Biochemist: The target is a PPOX class F420-dependent oxidoreductase: MTTPRAPRAQADLDRLSAGKYVLLTTFRRDGRAVGTAVWVVRDGDALGAWTARDSGKVKRLRNSGRVTVAQCDARGNARGAAVAGHAELLDEAGTERYRGLIRRKFGVLGRLTLLGSRLRRGTGATIGIRIELTAPAEPERTDGANEPERPDPVG

The starting design is a 67-residue minibinder: NEVVEILTLSDRARFRFIKLDGTNNYLLEATFIDENGTVTKEKHIISEDEFESMLVMYRSPYLDDLQ

Where do they meet?

Structural biologist: The binder's strands cover a largely hydrophobic helical stretch of the target, from V108 to R120. The binder's helix also touches that stretch and reaches target K20, Y21, W39 and R75. Every structure and outcome here is a computed view of the interface, not a measurement.

Biochemist: Each trial builds on the best design so far, the parent sequence. What does S53V do in the binder's helix?

Structural biologist: It ranks far worse. Valine still lies against target Y21 and W39 but cannot make serine's hydrogen bond to W39, and binder D49 loses its backbone hydrogen bond to Y21. A small polar residue probably suits this spot.

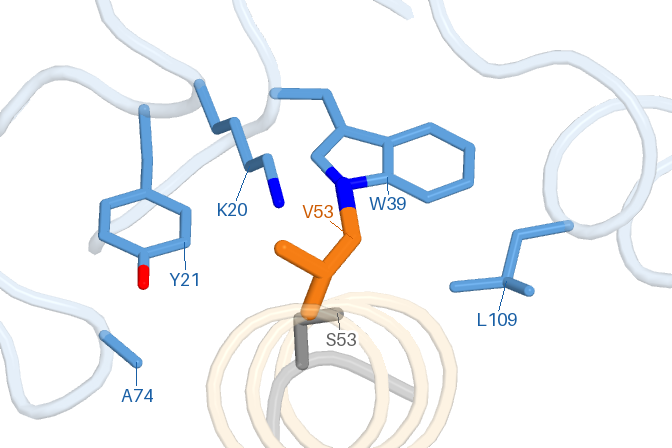
S53V is shown with target K20, Y21 and W39, the old side chain in gray, the new in orange and target residues in blue. Throughout, dashed lines are the polar contacts of just the one model drawn; some don't hold up in repeat predictions, and the text doesn't count them.

Biochemist: And E42D, in the fourth strand?

Structural biologist: Computed binding goes down. Glutamate forms a salt bridge with target R111, whereas aspartate rests against target L112. The charge is the same, but the shorter side chain apparently lacks the reach.

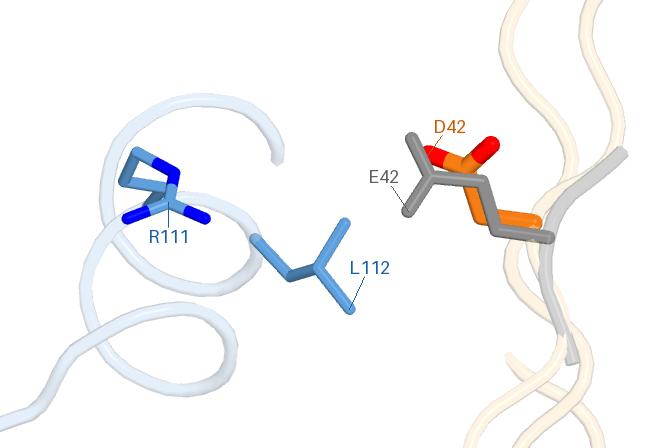
E42D appears beside target R111 and L112.

Biochemist: What about M57F in the helix?

Structural biologist: That is a predicted gain, and it enters the parent sequence. Methionine touches target W39 and T113; phenylalanine meets W50, T113 and S117, perhaps fitting this partly aromatic surface better. In the binder's tail, D64 gains a salt bridge with target R60, and D65 a hydrogen bond to the backbone of target G56.

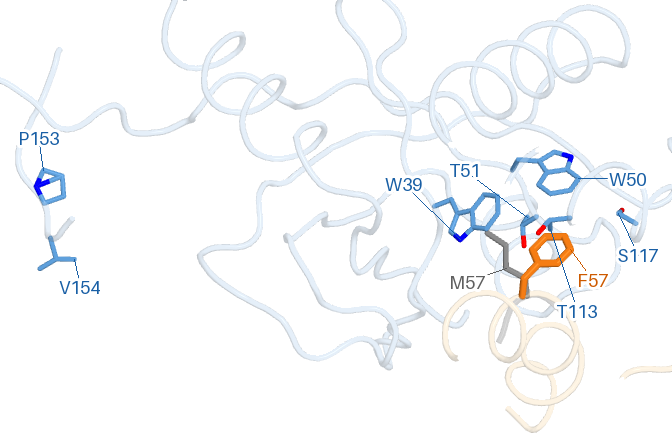
M57F is drawn with target W39, W50, T113 and S117.

Biochemist: How does the helix take a charge reversal, D49K?

Structural biologist: Predicted affinity falls. Aspartate leans on target Y21 and hydrogen-bonds to it, while lysine finds no lasting partner. Salt bridges to target K20 and R75 also disappear, so added positive charge may be unwelcome near them.

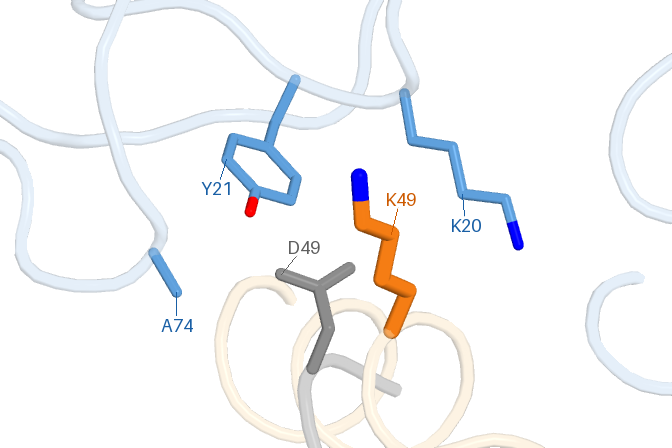
D49K is shown near target K20, Y21 and A74.

Biochemist: Suppose E42Y and D49I come together?

Structural biologist: The pair comes out behind in the prediction. Tyrosine trades the salt bridge with target R111 for contact with L112. Isoleucine touches target Y21, A74 and R75 but gives up the Y21 hydrogen bond, and the binder shifts. Packing seems a poor replacement for these polar links, though the two effects cannot be separated.

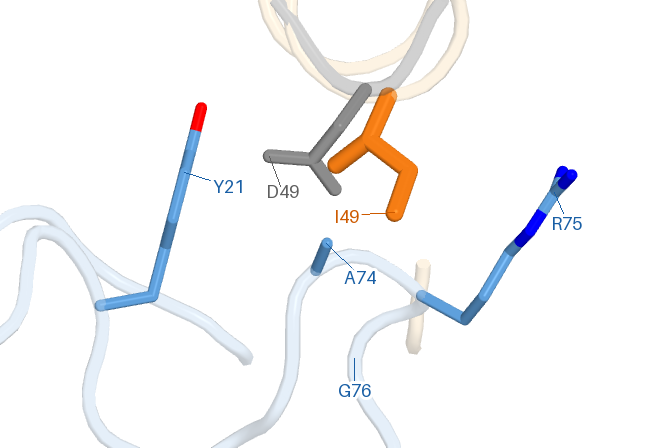
D49I appears with target Y21, A74 and R75, the old binder overlaid on the new pose.

Biochemist: What of L28F with A30L, in the third strand?

Structural biologist: They rank worse. Phenylalanine settles against target L112, which leucine only grazes, while position 30 moves from L112 to target L115 and L119. Binder F15 and F32 both lose L112, suggesting that the extra bulk displaces existing packing.

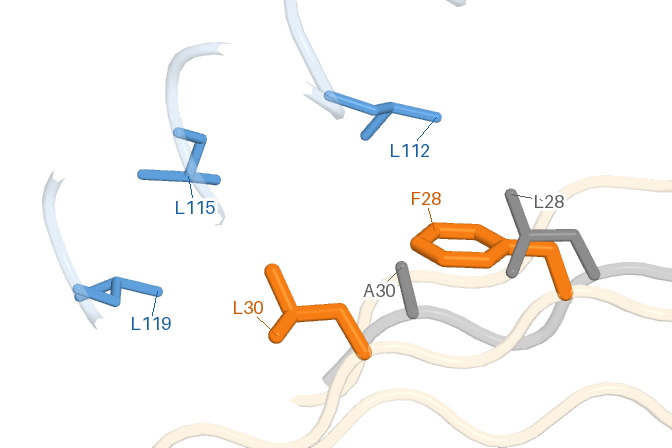
L28F and A30L are drawn with target L112, L115 and L119.

Biochemist: Back in the helix, how does S53Q fare?

Structural biologist: It ranks about level, so the parent sequence stays. Glutamine keeps the contact with target Y21 and reaches the backbone of A74 with a hydrogen bond, but binder D49 loses its own bond to Y21. The changes may cancel.

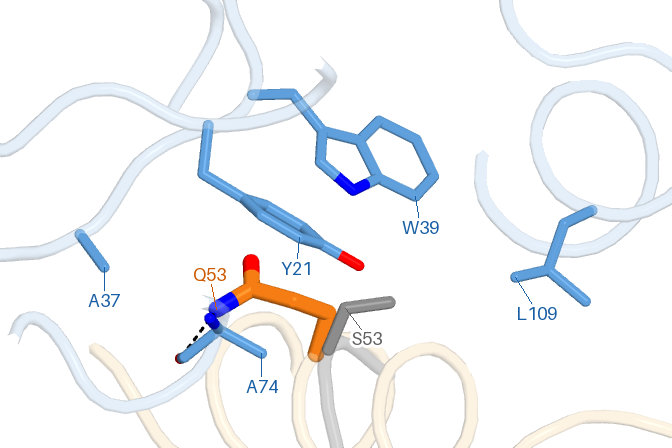
S53Q is shown with target Y21, W39 and A74.

Biochemist: And Y58D with Y62A, further along the helix?

Structural biologist: A large predicted loss. Binder Y58 lies against target T113, G116 and R120 and hydrogen-bonds to the backbones of T113 and S117. Binder Y62 touches target D54 and bonds to R121. Neither replacement holds a contact, and the binder moves. At least one tyrosine probably anchors the helix, combining a broad ring with a hydroxyl.

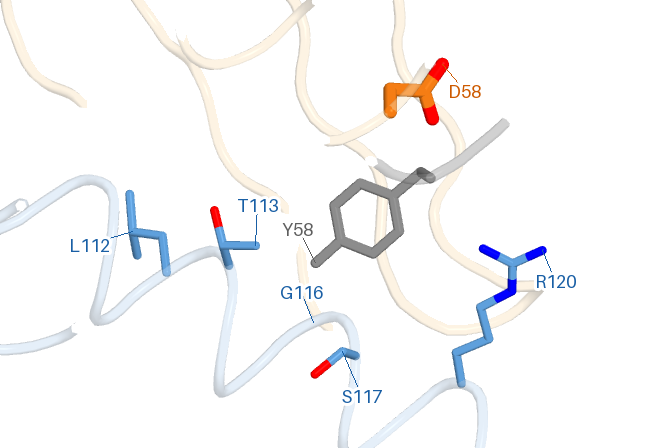
Y58D appears with target T113, G116, S117 and R120.

Biochemist: What happens with S10H in the first strand?

Structural biologist: Computed binding goes down sharply. Serine hydrogen-bonds to the backbone of target L119, whereas histidine makes no stable contact. The larger ring may not fit where a small hydroxyl can approach the main chain.

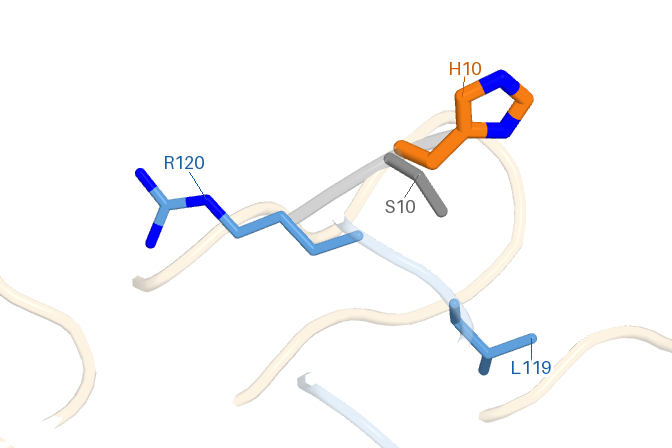
S10H is drawn beside target L119 and R120.

Biochemist: How about E50G in the helix with D65H in the tail?

Structural biologist: This trial comes out ahead in the prediction, and both substitutions join the parent sequence. Glycine gives up a salt bridge with target K20 and most contact with L109, while histidine lets go of target S55 and G56. Meanwhile, binder S53 gains backbone hydrogen bonds to target Y21 and W39. The helix may settle more favorably, but neither substitution can be credited alone.

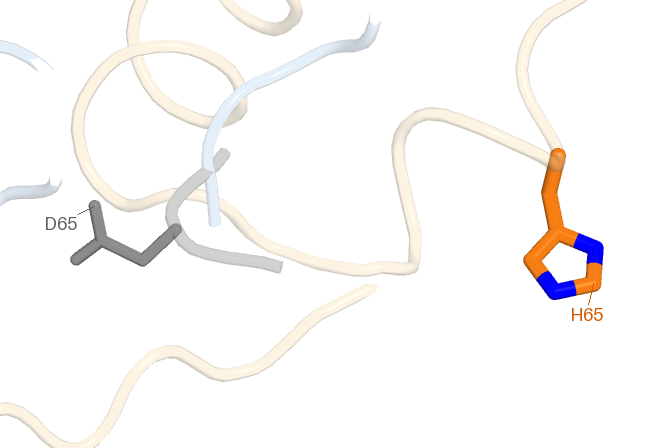
D65H is shown with the old binder overlaid on the new pose and no target residue near enough to draw.

Biochemist: And F32W in the third strand, with E52Y in the helix?

Structural biologist: Together they rank worse. Tryptophan keeps target L115 and L119 but loses L112, and tyrosine forfeits glutamate's salt bridge with target R75, hardly reaching the surface. Either loss could contribute.

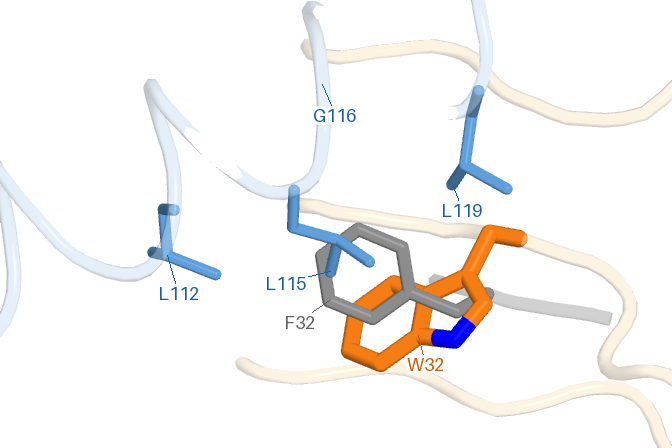
F32W appears with target L112, L115, G116 and L119.

Biochemist: What if F57M restores the original methionine?

Structural biologist: Predicted affinity falls steeply. Both side chains touch target W39, W50 and T113 here, so the contacts alone do not explain it. A rigid ring may fill the space better than a flexible chain.

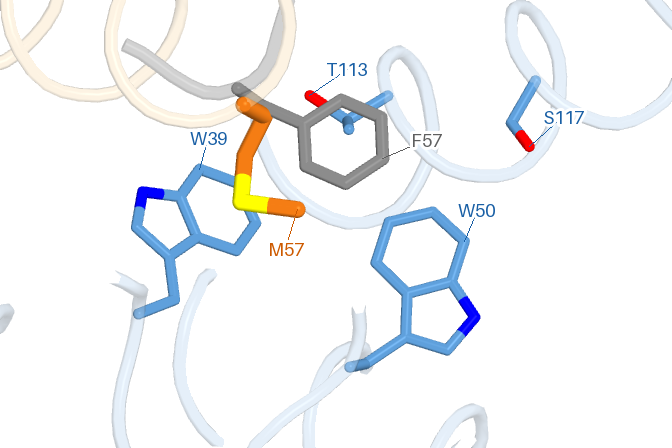
F57M is drawn among target W39, W50, T113 and S117.

Biochemist: How does S53Q do in the current parent sequence?

Structural biologist: This time it is a predicted loss. Glutamine retains the backbone hydrogen bonds to target Y21 and W39 and adds a bond to K20, yet the binder shifts. The longer side chain may be harder to accommodate now: a substitution's effect depends on the surrounding sequence.

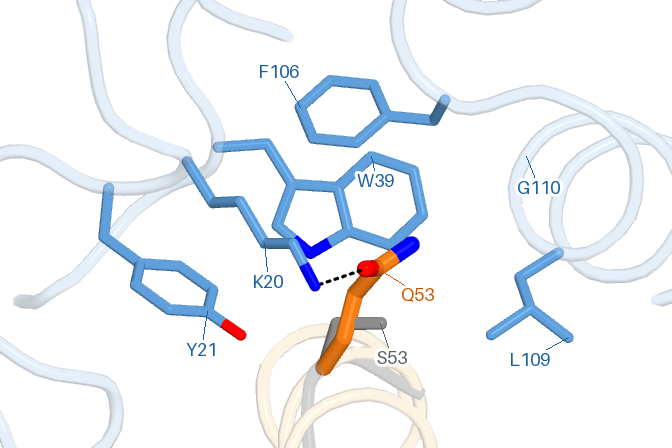
S53Q is shown with target K20, Y21, W39 and L109.

Biochemist: What does R59Q do in the helix?

Structural biologist: Computed binding is essentially unchanged, and arginine stays. Neither residue has a steady partner on the target in this comparison, which fits the outcome.

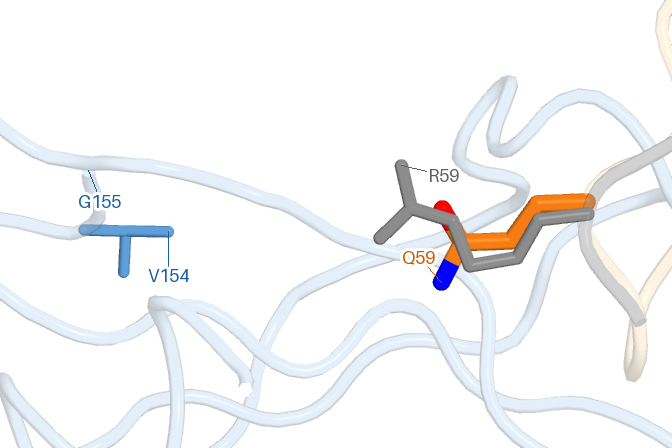
R59Q appears with target V154 and G155.

Biochemist: And nearby P61N?

Structural biologist: Predicted affinity rises, and the parent sequence takes it up. Proline makes no lasting contact, whereas asparagine sits against target T51 and A52 and hydrogen-bonds to the A52 backbone. Binder M54 also gains target W39 and L109, although some strand contacts with target L119 and R120 go. The new bond probably helps, and removing proline may relax the helix.

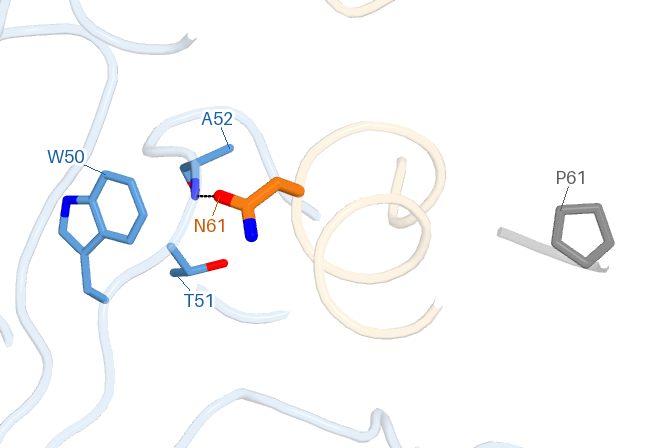
P61N is drawn with target W50, T51 and A52, the old binder overlaid on the new pose.

Biochemist: What about F57T with L66Q in the tail?

Structural biologist: The ranking barely moves, and neither is kept. Threonine retains target W39 but loses W50 and T113, and glutamine only brushes target K59, where leucine packs. The contacts do not explain this tolerance, which cautions against calling a ring at binder position 57 essential.

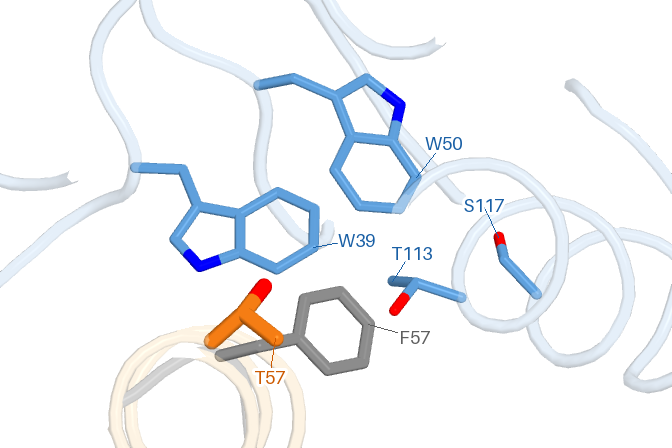
F57T is shown among target W39, W50, T113 and S117.

Biochemist: And L28D in the third strand with M54V in the helix?

Structural biologist: They come out far behind in the prediction. Aspartate largely loses leucine's contact with target L112 and puts a charge by a hydrophobic surface. Valine keeps target L109 but misses W39 and T113, which methionine reaches. Either could account for the drop.

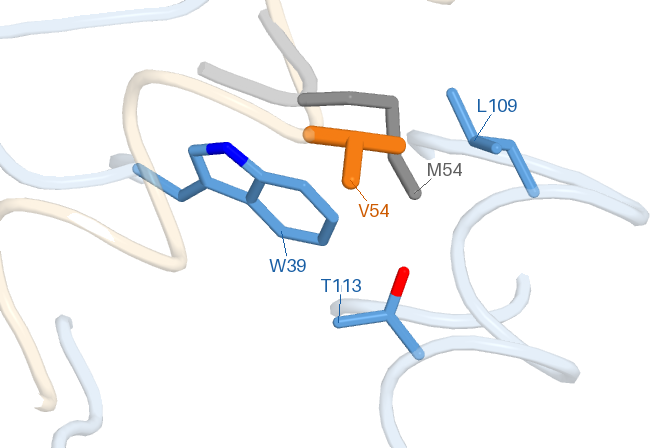
M54V appears with target W39, L109 and T113.

Biochemist: Which design is best overall?

Structural biologist: The one carrying M57F, E50G, D65H and P61N, which ranks far better than the start and has a confidently predicted interface: NEVVEILTLSDRARFRFIKLDGTNNYLLEATFIDENGTVTKEKHIISEDGFESMLVFYRSNYLDHLQ

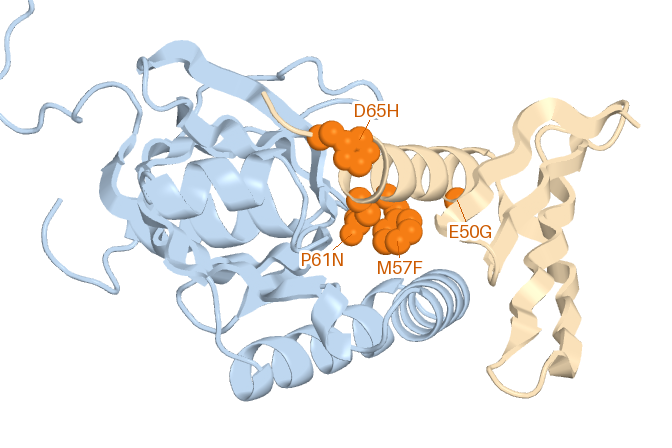
The final complex shows the target in pale blue and the binder in pale orange, with side chains that differ from the start as orange spheres.

Biochemist: So what does this target want from a binder?

Structural biologist: The predictions favor a hydrophobic strand face, with binder F15, L28, A30 and F32 around target L112, and a glutamate at 42 long enough to reach target R111. In the binder's helix, they favor a small serine at 53 by target W39, phenylalanine over methionine at 57, and asparagine at 61 bonding to the target backbone. Serine also beats histidine at binder position 10. Binder M54, Y58 and Y62 look worth keeping, as do G50 and H65, though that evidence comes from paired substitutions.

The predictions disfavor enlarging or charging the hydrophobic strand face, replacing binder D49 with lysine, and exchanging the acids at 42, 49 and 52 for residues that mainly offer packing. Across this interface, they tend to prefer side chains whose size and polarity match the local surface over those that simply add bulk.